Biochemist: Which surface of amicyanin, a small copper-binding electron carrier, does this minibinder cover?

The target sequence is MRIACEGRLGLVGLGLLLSVLPTEAATIEVTIEKLEFKPAVINATAGDTIRWVNKDIMAHTATADGRFDVVIQPHQSASTAVSKAGAVDYYCRFHPNMRGRLEVAE

The starting binder is QSIGEKTVKILKDAIKEGKSKASIRKLFMAGEKIFEKLMEKLKKKIDKNGDKEAKKKLEKLMKDLQEFQNIIMKYNQ

Predicted structure:
Amino acid sequence: MRIACEGRLGLVGLGLLLSVLPTEAATIEVTIEKLEFKPAVINATAGDTIRWVNKDIMAHTATADGRFDVVIQPHQSASTAVSKAGAVDYYCRFHPNMRGRLEVAE
Amino acid sequence: QSIGEKTVKILKDAIKEGKSKASIRKLFMAGEKIFEKLMEKLKKKIDKNGDKEAKKKLEKLMKDLQEFQNIIMKYNQ
């Protein structure tokens, strides 16, 4: 005899996350230590800032030809604004084998 | 002539003499290690007893290291 499965109406679909992120600009920290960028691969969005933190006793640069060139003094920090989408390799001008990659989403 | 000044001079002279790029890079990396060791030693003296002469020597070495790095930056251009 009857098993009634009632139709349901009107239960709230609360699961719709609008991933409408007003994508707030982020600061991405990159540590420079023992002749290495850490992390070496930077995943950024246009509008972000990279903060380079030099823990070595010598100066370094973060240089991407045609994009940026910043000197980071010993034990200090410097910043680079990220504005252009795309991918680019970067390096230190004092230490050519000191390299990394910046990947910028729109 | 201090060790920092001699280290700078060695790099300058090697560039002037037309030594190979590989030799110049090797001298640069070796020189940075010399600066690192000397500065670490002086920092320990300063930390131990506030040694005023060690502070002066450290400041001079920092300037010599800056010059050393500027030479290689120019060479690479």
């Amino acid at each position: 005899m009857r098993i009634a499965c009632e139709g349901r109406l009107g239960l709230v679909g609360l699961g719709l996350l609008l991933s409408v992120l007003p994508t707030e600009a982020a600061t991405i920290e990159v540590t420079i230590e023992k002749l290495e960028f850490k992390p070496a691969v930077i995943n950024a969005t246009a509008g972000d800032t990279i903060r380079w933190v030099n823990k070595d006793i010598m100066a370094h640069t973060a240089t991407a030809d045609g994009r940026f060139d910043v000197v980071i003094q010993p034990h200090q920090s410097a910043s680079t604004a990220v504005s252009k989408a795309g991918a680019v390799d970067y390096y230190c001008r004092f230490h050519p084998n000191m390299r990394g990659r910046l990947e910028v989403a729109e | 002539q201090s060790i920092g000044e001699k280290t700078v001079k060695i790099l300058k002279d090697a560039i002037k003499e037309g030594k190979s790029k590989a030799s110049i890079r090797k001298l640069f990396m070796a020189g940075e290690k010399i600066f690192e060791k000397l500065m670490e030693k002086l920092k320990k003296k300063i930390d131990k007893n506030g040694d005023k002469e060690a502070k002066k020597k450290l400041e001079k070495l920092m300037k010599d290291l800056q010059e050393f790095q500027n030479i290689i930056m120019k060479y690479n251009q």

Structural biologist: It covers a largely hydrophobic patch of loops, formed by the target's Ile57 to Ala59 and Arg93 to Pro96. The binder lays its second and third helices across them. All effects on binding are estimated from computed structures, and none has been checked by experiment. Each mutant is made from, and compared with, the best design so far, which we call the baseline.

Biochemist: What happens with tryptophan in place of Glu32, in the binder's second helix?

Structural biologist: Predicted affinity decreases sharply. Glu32 lies against the target's His95 and hydrogen bonds to it, whereas the mutant has no reliable binding position. Trading a carboxylate for a bulky indole probably sacrifices that bond and may crowd the site.

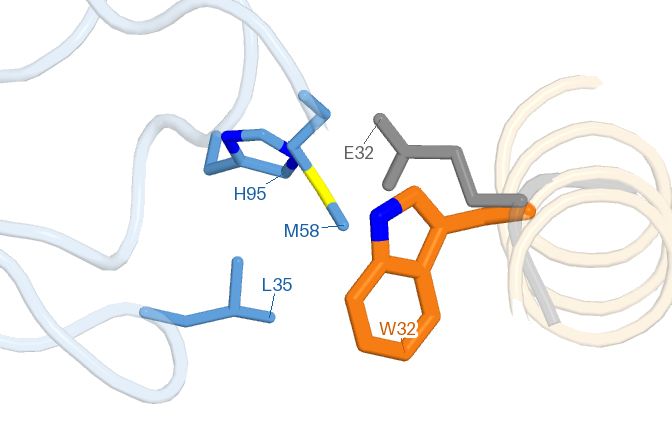
Tryptophan in place of Glu32, with the old side chain gray, the new one orange, and target Leu35, Met58 and His95 blue. In every panel, a dashed line is a polar contact in that particular model; a bond that most other predictions lack is treated as absent in the text.

Biochemist: And glutamate in place of Gln69 with methionine in place of Ile72, both in the third helix?

Structural biologist: The pair is expected to hurt badly. Gln69 nestles among the target's Met58, Ala59 and Phe94 and hydrogen bonds to the Ala59 backbone, while Ile72 also touches Phe94. The mutant cannot be placed with confidence. Burying a charge may be costly, but either substitution could be responsible.

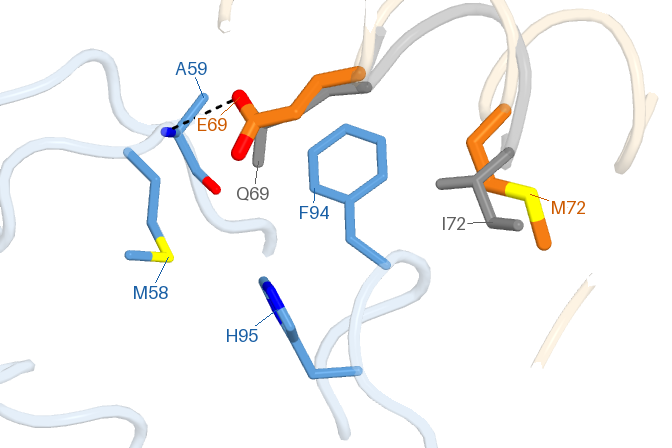
Glutamate in place of Gln69 and methionine in place of Ile72, with target Met58, Ala59 and Phe94.

Biochemist: What about tyrosine in place of Lys43 and arginine in place of Gln69?

Structural biologist: That mutant is far inferior by the score, and its docking is uncertain. Lys43, in the second helix, only grazes the target's Ile57 and His75, so I suspect the long, charged arginine in glutamine's snug site.

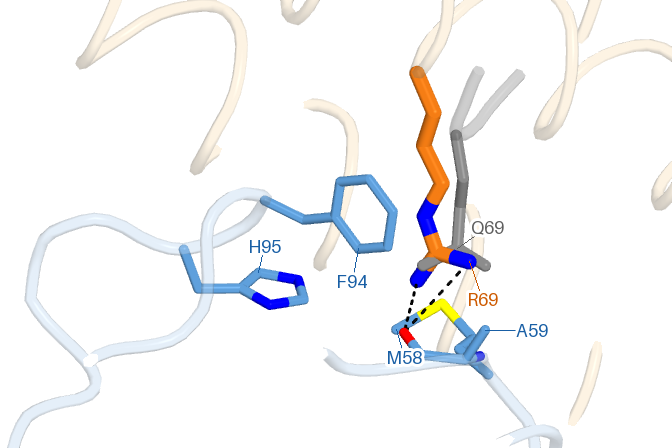
Arginine in place of Gln69, beside target Met58, Ala59 and Phe94.

Biochemist: Suppose we have lysine in place of Arg25 and methionine in place of Gln69.

Structural biologist: Predicted affinity decreases greatly, and no convincing complex emerges. Arg25, in the second helix, rests on the target's Pro96 and hydrogen bonds to its Phe94 backbone. Lysine has less reach, and methionine lacks glutamine's amide, so both backbone bonds may suffer.

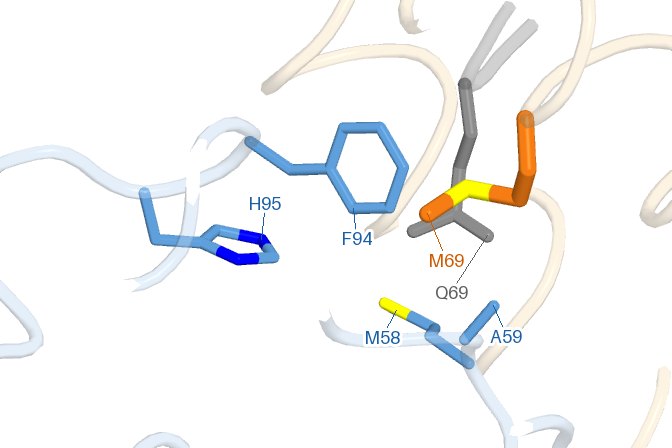
Methionine in place of Gln69, with target Met58, Ala59 and Phe94.

Biochemist: How does valine in place of Phe28 fare?

Structural biologist: It is expected to hurt. From the second helix, Phe28 meets the ring of the target's Phe94, but valine keeps no consistent contact, presumably being too short. The binder's Glu32 gains a contact with target Met58, apparently without making up the loss.

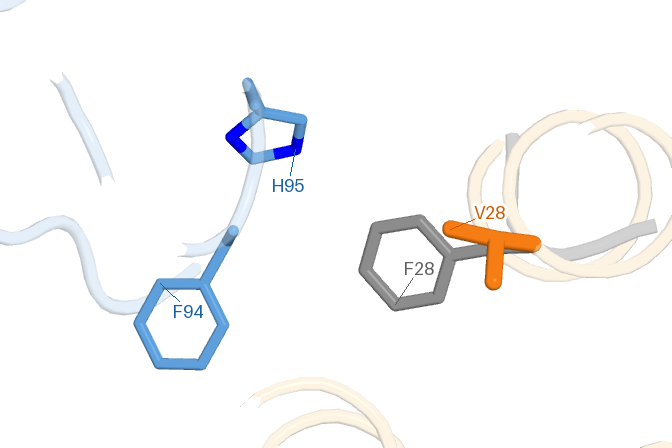
Valine in place of Phe28, near target Phe94 and His95.

Biochemist: And lysine in place of Arg25 together with valine in place of Ile72?

Structural biologist: By the score it is much inferior, with no dependable placement. Both substitutions are conservative, yet both shorten side chains that reach the target's Phe94. That loop may demand a close fit, though the two effects cannot be separated.

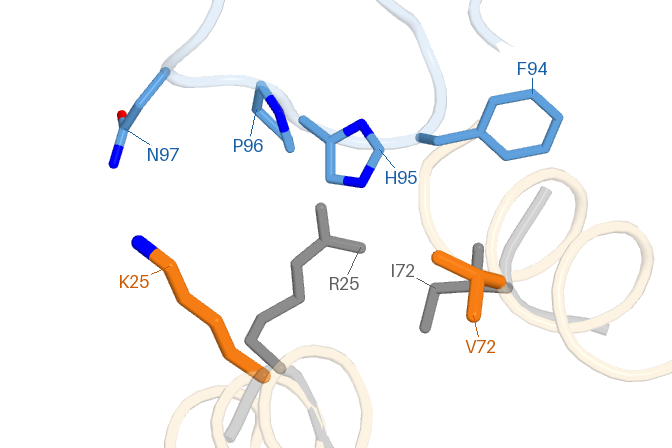
Lysine in place of Arg25 and valine in place of Ile72, with target Phe94 to Asn97.

Biochemist: What does leucine in place of Phe28 do?

Structural biologist: Predicted affinity decreases steeply, and the binding position becomes unclear. Leucine is hydrophobic but lacks a flat ring to set against the target's Phe94, which suggests that shape matters. The contacts do not explain why it fares worse than valine.

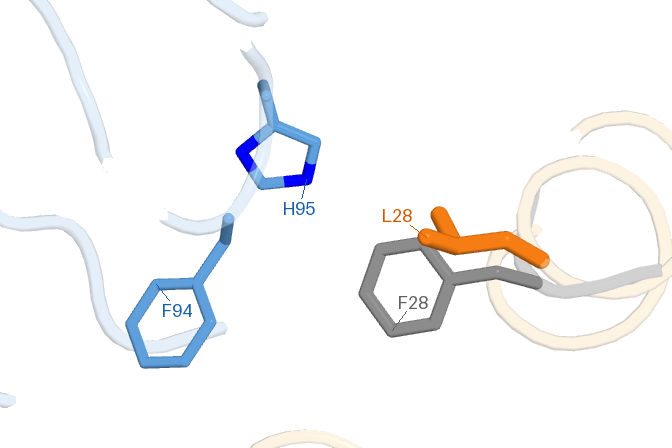
Leucine in place of Phe28, near target Phe94 and His95.

Biochemist: What about lysine in place of Gln69, alone?

Structural biologist: That is expected to hurt severely, leaving no trustworthy arrangement. Here the effect belongs to this position. A charged amine is probably a poor replacement for a neutral amide that bonds to the target's backbone between hydrophobic side chains.

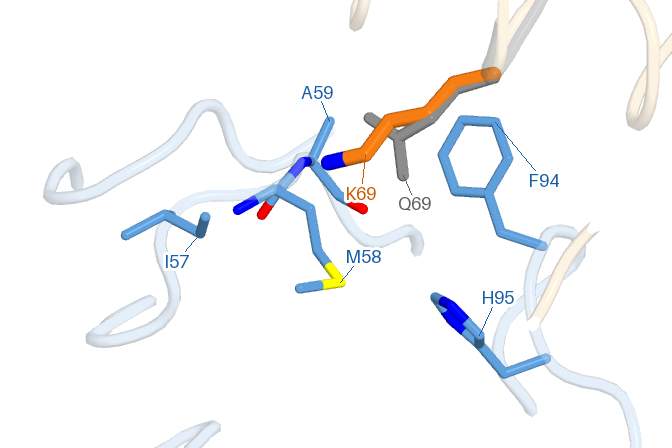
Lysine in place of Gln69, with target Ile57, Met58, Ala59 and Phe94.

Biochemist: And phenylalanine in place of Ile72?

Structural biologist: Predicted affinity increases. Like isoleucine, the new side chain touches the target's Phe94, so the partner is unchanged. An aromatic ring plausibly offers it a broader, better matched surface. This mutant becomes the baseline, and Phe72 is carried forward.

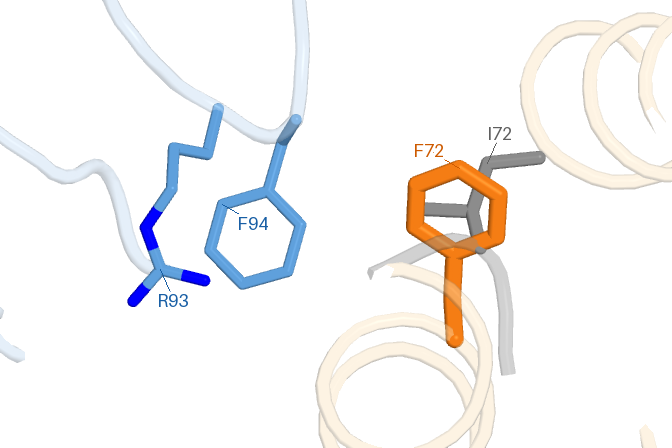
Phenylalanine in place of Ile72, beside target Arg93 and Phe94.

Biochemist: On that baseline, what of tryptophan in place of Phe28 and leucine in place of Lys43?

Structural biologist: The mutant is far inferior by the score and finds no clear docking position. Tryptophan stays aromatic but may be too large beside the target's Phe94. The substitution at the binder's peripheral Lys43 could also contribute.

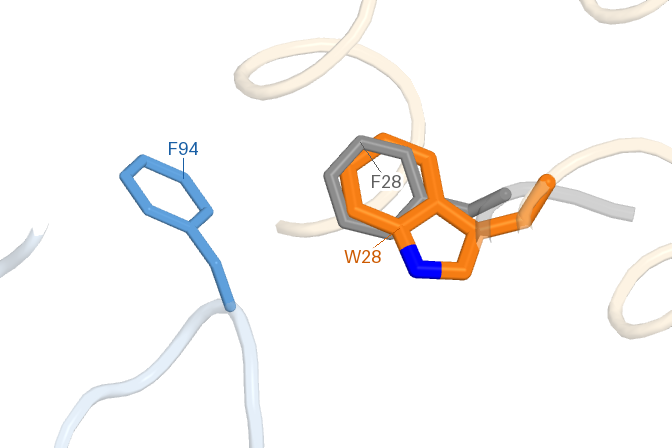
Tryptophan in place of Phe28, with target Phe94.

Biochemist: How about serine in place of Gln69?

Structural biologist: There is a large decrease in predicted affinity, and the modelled complex is unreliable. Serine is neutral and polar, but probably too short to reach the target's Ala59 backbone or fill the space between its Met58 and Phe94.

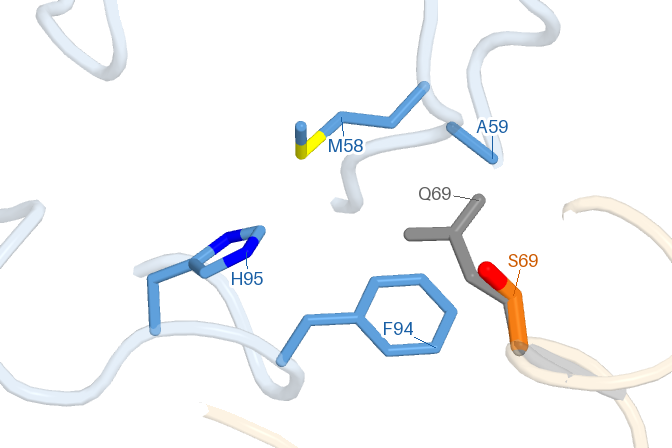
Serine in place of Gln69, near target Met58, Ala59 and Phe94.

Biochemist: Consider arginine in place of Glu32 and aspartate in place of Met73.

Structural biologist: Together they are expected to hurt greatly, with no settled placement. Arginine reverses the charge facing the target's His95. Met73, in the third helix, leans on target Arg93 and Phe94, and a short carboxylate is unlikely to reproduce that packing.

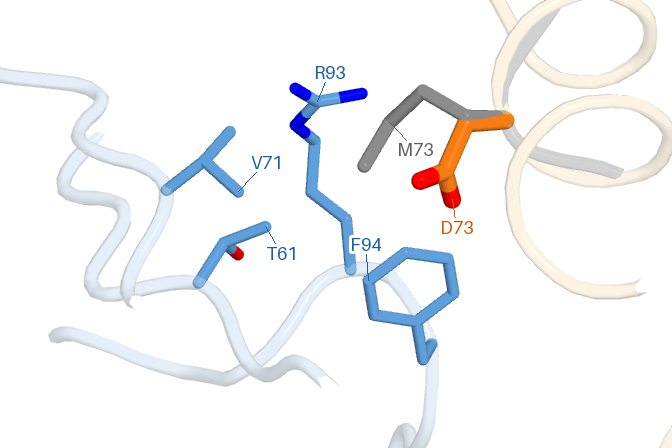
Aspartate in place of Met73, with target Thr61, Arg93 and Phe94.

Biochemist: And aspartate in place of Arg25 with phenylalanine in place of Leu65?

Structural biologist: Predicted affinity decreases markedly, and the new contacts are uncertain. Aspartate cannot donate arginine's hydrogen bond to the target's Phe94 backbone. Leu65, in the third helix, sits against target Met58, where a ring might fit poorly. Either could account for the result.

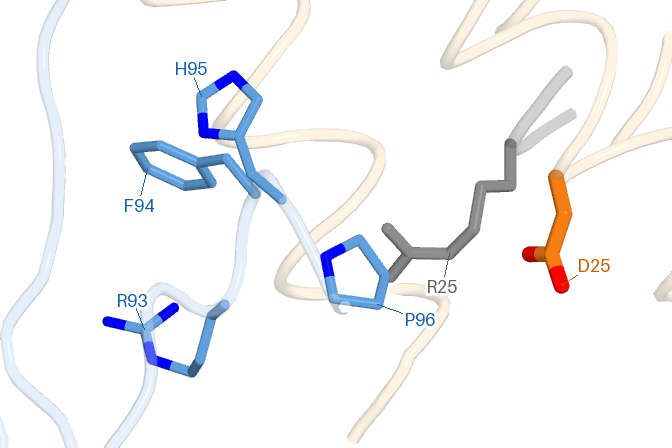
Aspartate in place of Arg25, with target Arg93 to Pro96.

Biochemist: What follows from methionine in place of Phe28 and histidine in place of Glu32?

Structural biologist: This mutant is inferior by the score. Both new residues touch the target's Phe94, but position 32 loses His95, and the binder shifts. Its Glu36 leaves target Ile57 and hydrogen bonds to His95, while its Met73 gains target Thr61. Its Arg25 lets go of Phe94 and Pro96, and the gains seem not to cover the losses.

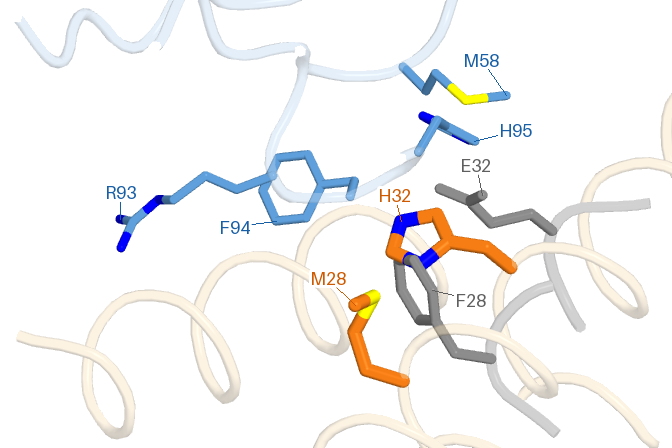
Methionine in place of Phe28 and histidine in place of Glu32, with target Met58, Phe94 and His95.

Biochemist: What about isoleucine in place of Thr7?

Structural biologist: Predicted affinity is essentially unchanged. This position is in the first helix, and neither side chain keeps contact with the target. The baseline retains threonine.

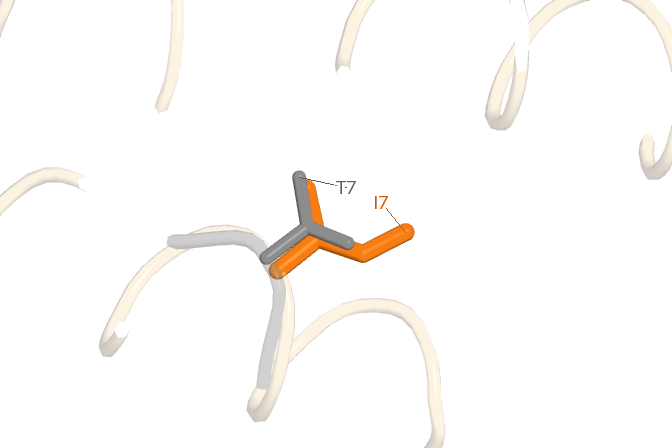
Isoleucine in place of Thr7, with no target residue near enough to show.

Biochemist: And tyrosine in place of Glu32 with glutamate in place of Met73?

Structural biologist: They are expected to hurt a great deal. The binder moves, and Tyr32 touches the target's Lys34, Leu35 and Asp56 to Met58, hydrogen bonding to Asp56 instead of His95. Glu73 keeps target Phe94 but loses Arg93. The binder's Phe28 trades Phe94 for Met58 and His95, its Met29 gains Leu35, and its Arg25 loses Phe94 and Pro96. New contacts apparently cannot replace the grip around Phe94.

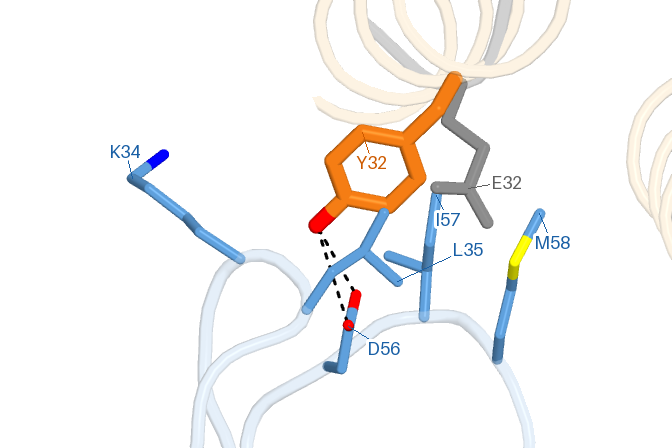
Tyrosine in place of Glu32, with target Lys34, Leu35 and Asp56 to Met58.

Biochemist: How do aspartate in place of Glu32 and alanine in place of Glu36 compare?

Structural biologist: The mutant is greatly inferior by the score, without a credible docked position. Aspartate keeps the charge but may fall short of the target's His95. Alanine removes most of a second-helix side chain that lies against target Ile57.

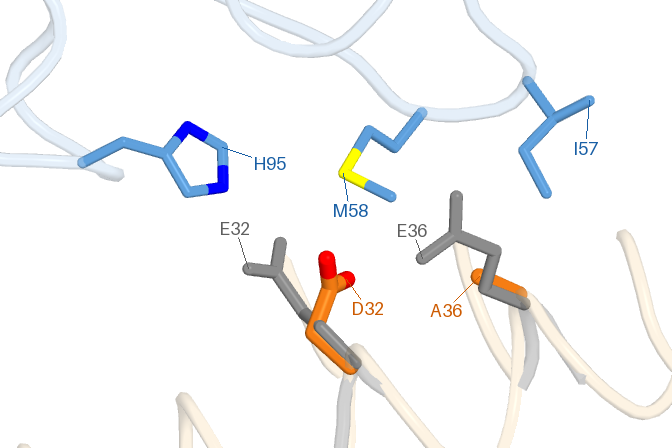
Aspartate in place of Glu32 and alanine in place of Glu36, with target Ile57, Met58 and His95.

Biochemist: What of histidine in place of Lys43 and tryptophan in place of Gln69?

Structural biologist: Predicted affinity decreases strongly, and the binder has no reliable position. Tryptophan probably overfills the space by the target's Met58, Ala59 and Phe94, although histidine's share is unknown.

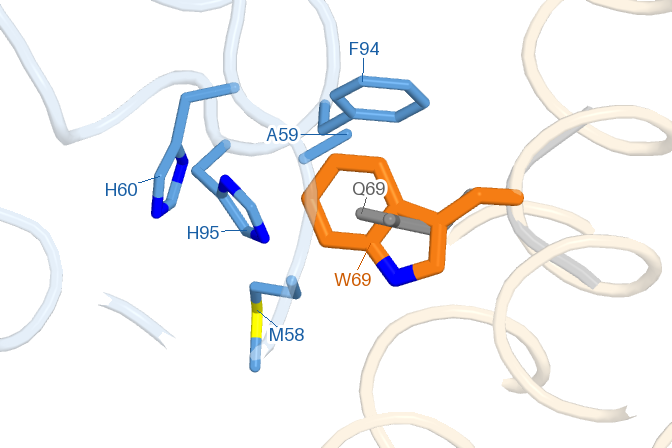
Tryptophan in place of Gln69, beside target Met58, Ala59, His60 and Phe94.

Biochemist: And histidine in place of Met39 with arginine in place of Met62?

Structural biologist: The pair is expected to help, and both enter the baseline. His39, in the second helix, touches the target's Ile57 as methionine does. Position 62, in the third, has no lasting target contact either way. The binder's Glu36 gains target Met58 and its Leu65 gains Ile57, suggesting closer seating on that loop, but neither substitution can take the credit alone.

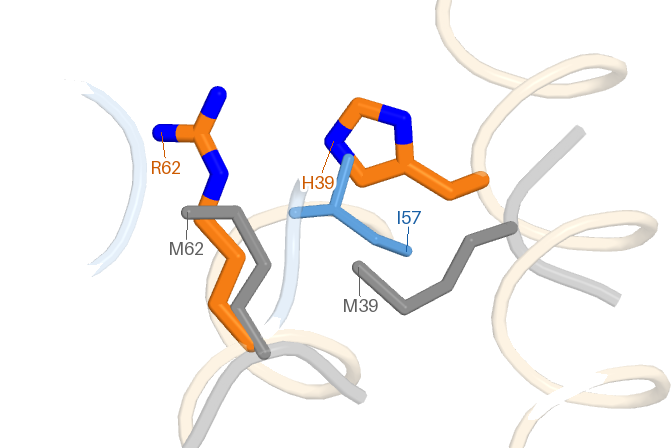
Histidine in place of Met39 and arginine in place of Met62, with target Ile57.

Biochemist: Which design ranks highest overall?

Structural biologist: The one carrying His39, Arg62 and Phe72. It is far superior to the start by the score, and its interface is predicted with confidence.

Its sequence is QSIGEKTVKILKDAIKEGKSKASIRKLFMAGEKIFEKLHEKLKKKIDKNGDKEAKKKLEKLRKDLQEFQNIFMKYNQ

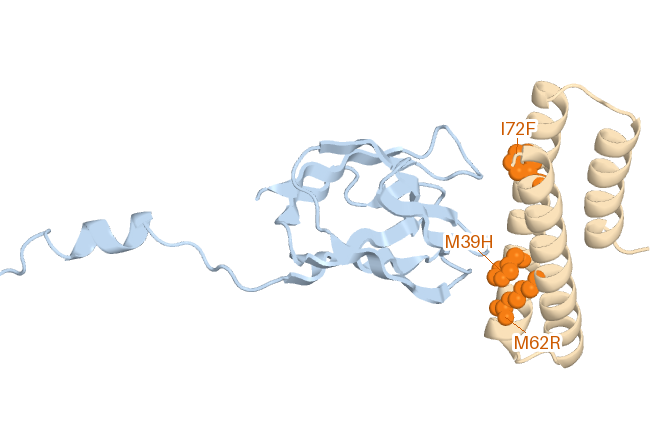
The whole final complex, with the target pale blue, the binder pale orange, and side chains that differ from the start as orange spheres.

Biochemist: So what does this target want from a binder?

Structural biologist: The predictions favor surrounding the target's Phe94 with the binder's Phe28, Phe72 and Met73. They also favor precisely placed polar groups: Gln69 for the target's Ala59 backbone, and Glu32 for its His95, with the binder's Met29 alongside. Binder Glu36, His39 and Leu65 cover the target's Ile57 and Met58 loop. Arg25 rests on target Pro96, although its backbone bond is not evident in the final model.

They disfavor smaller aliphatic residues at binder position 28, a charged or short side chain at 69, and great bulk at 32. Combinations that pull the binder away from its hold on the target's Phe94 to Pro96 are also expected to hurt, even when they add contacts elsewhere.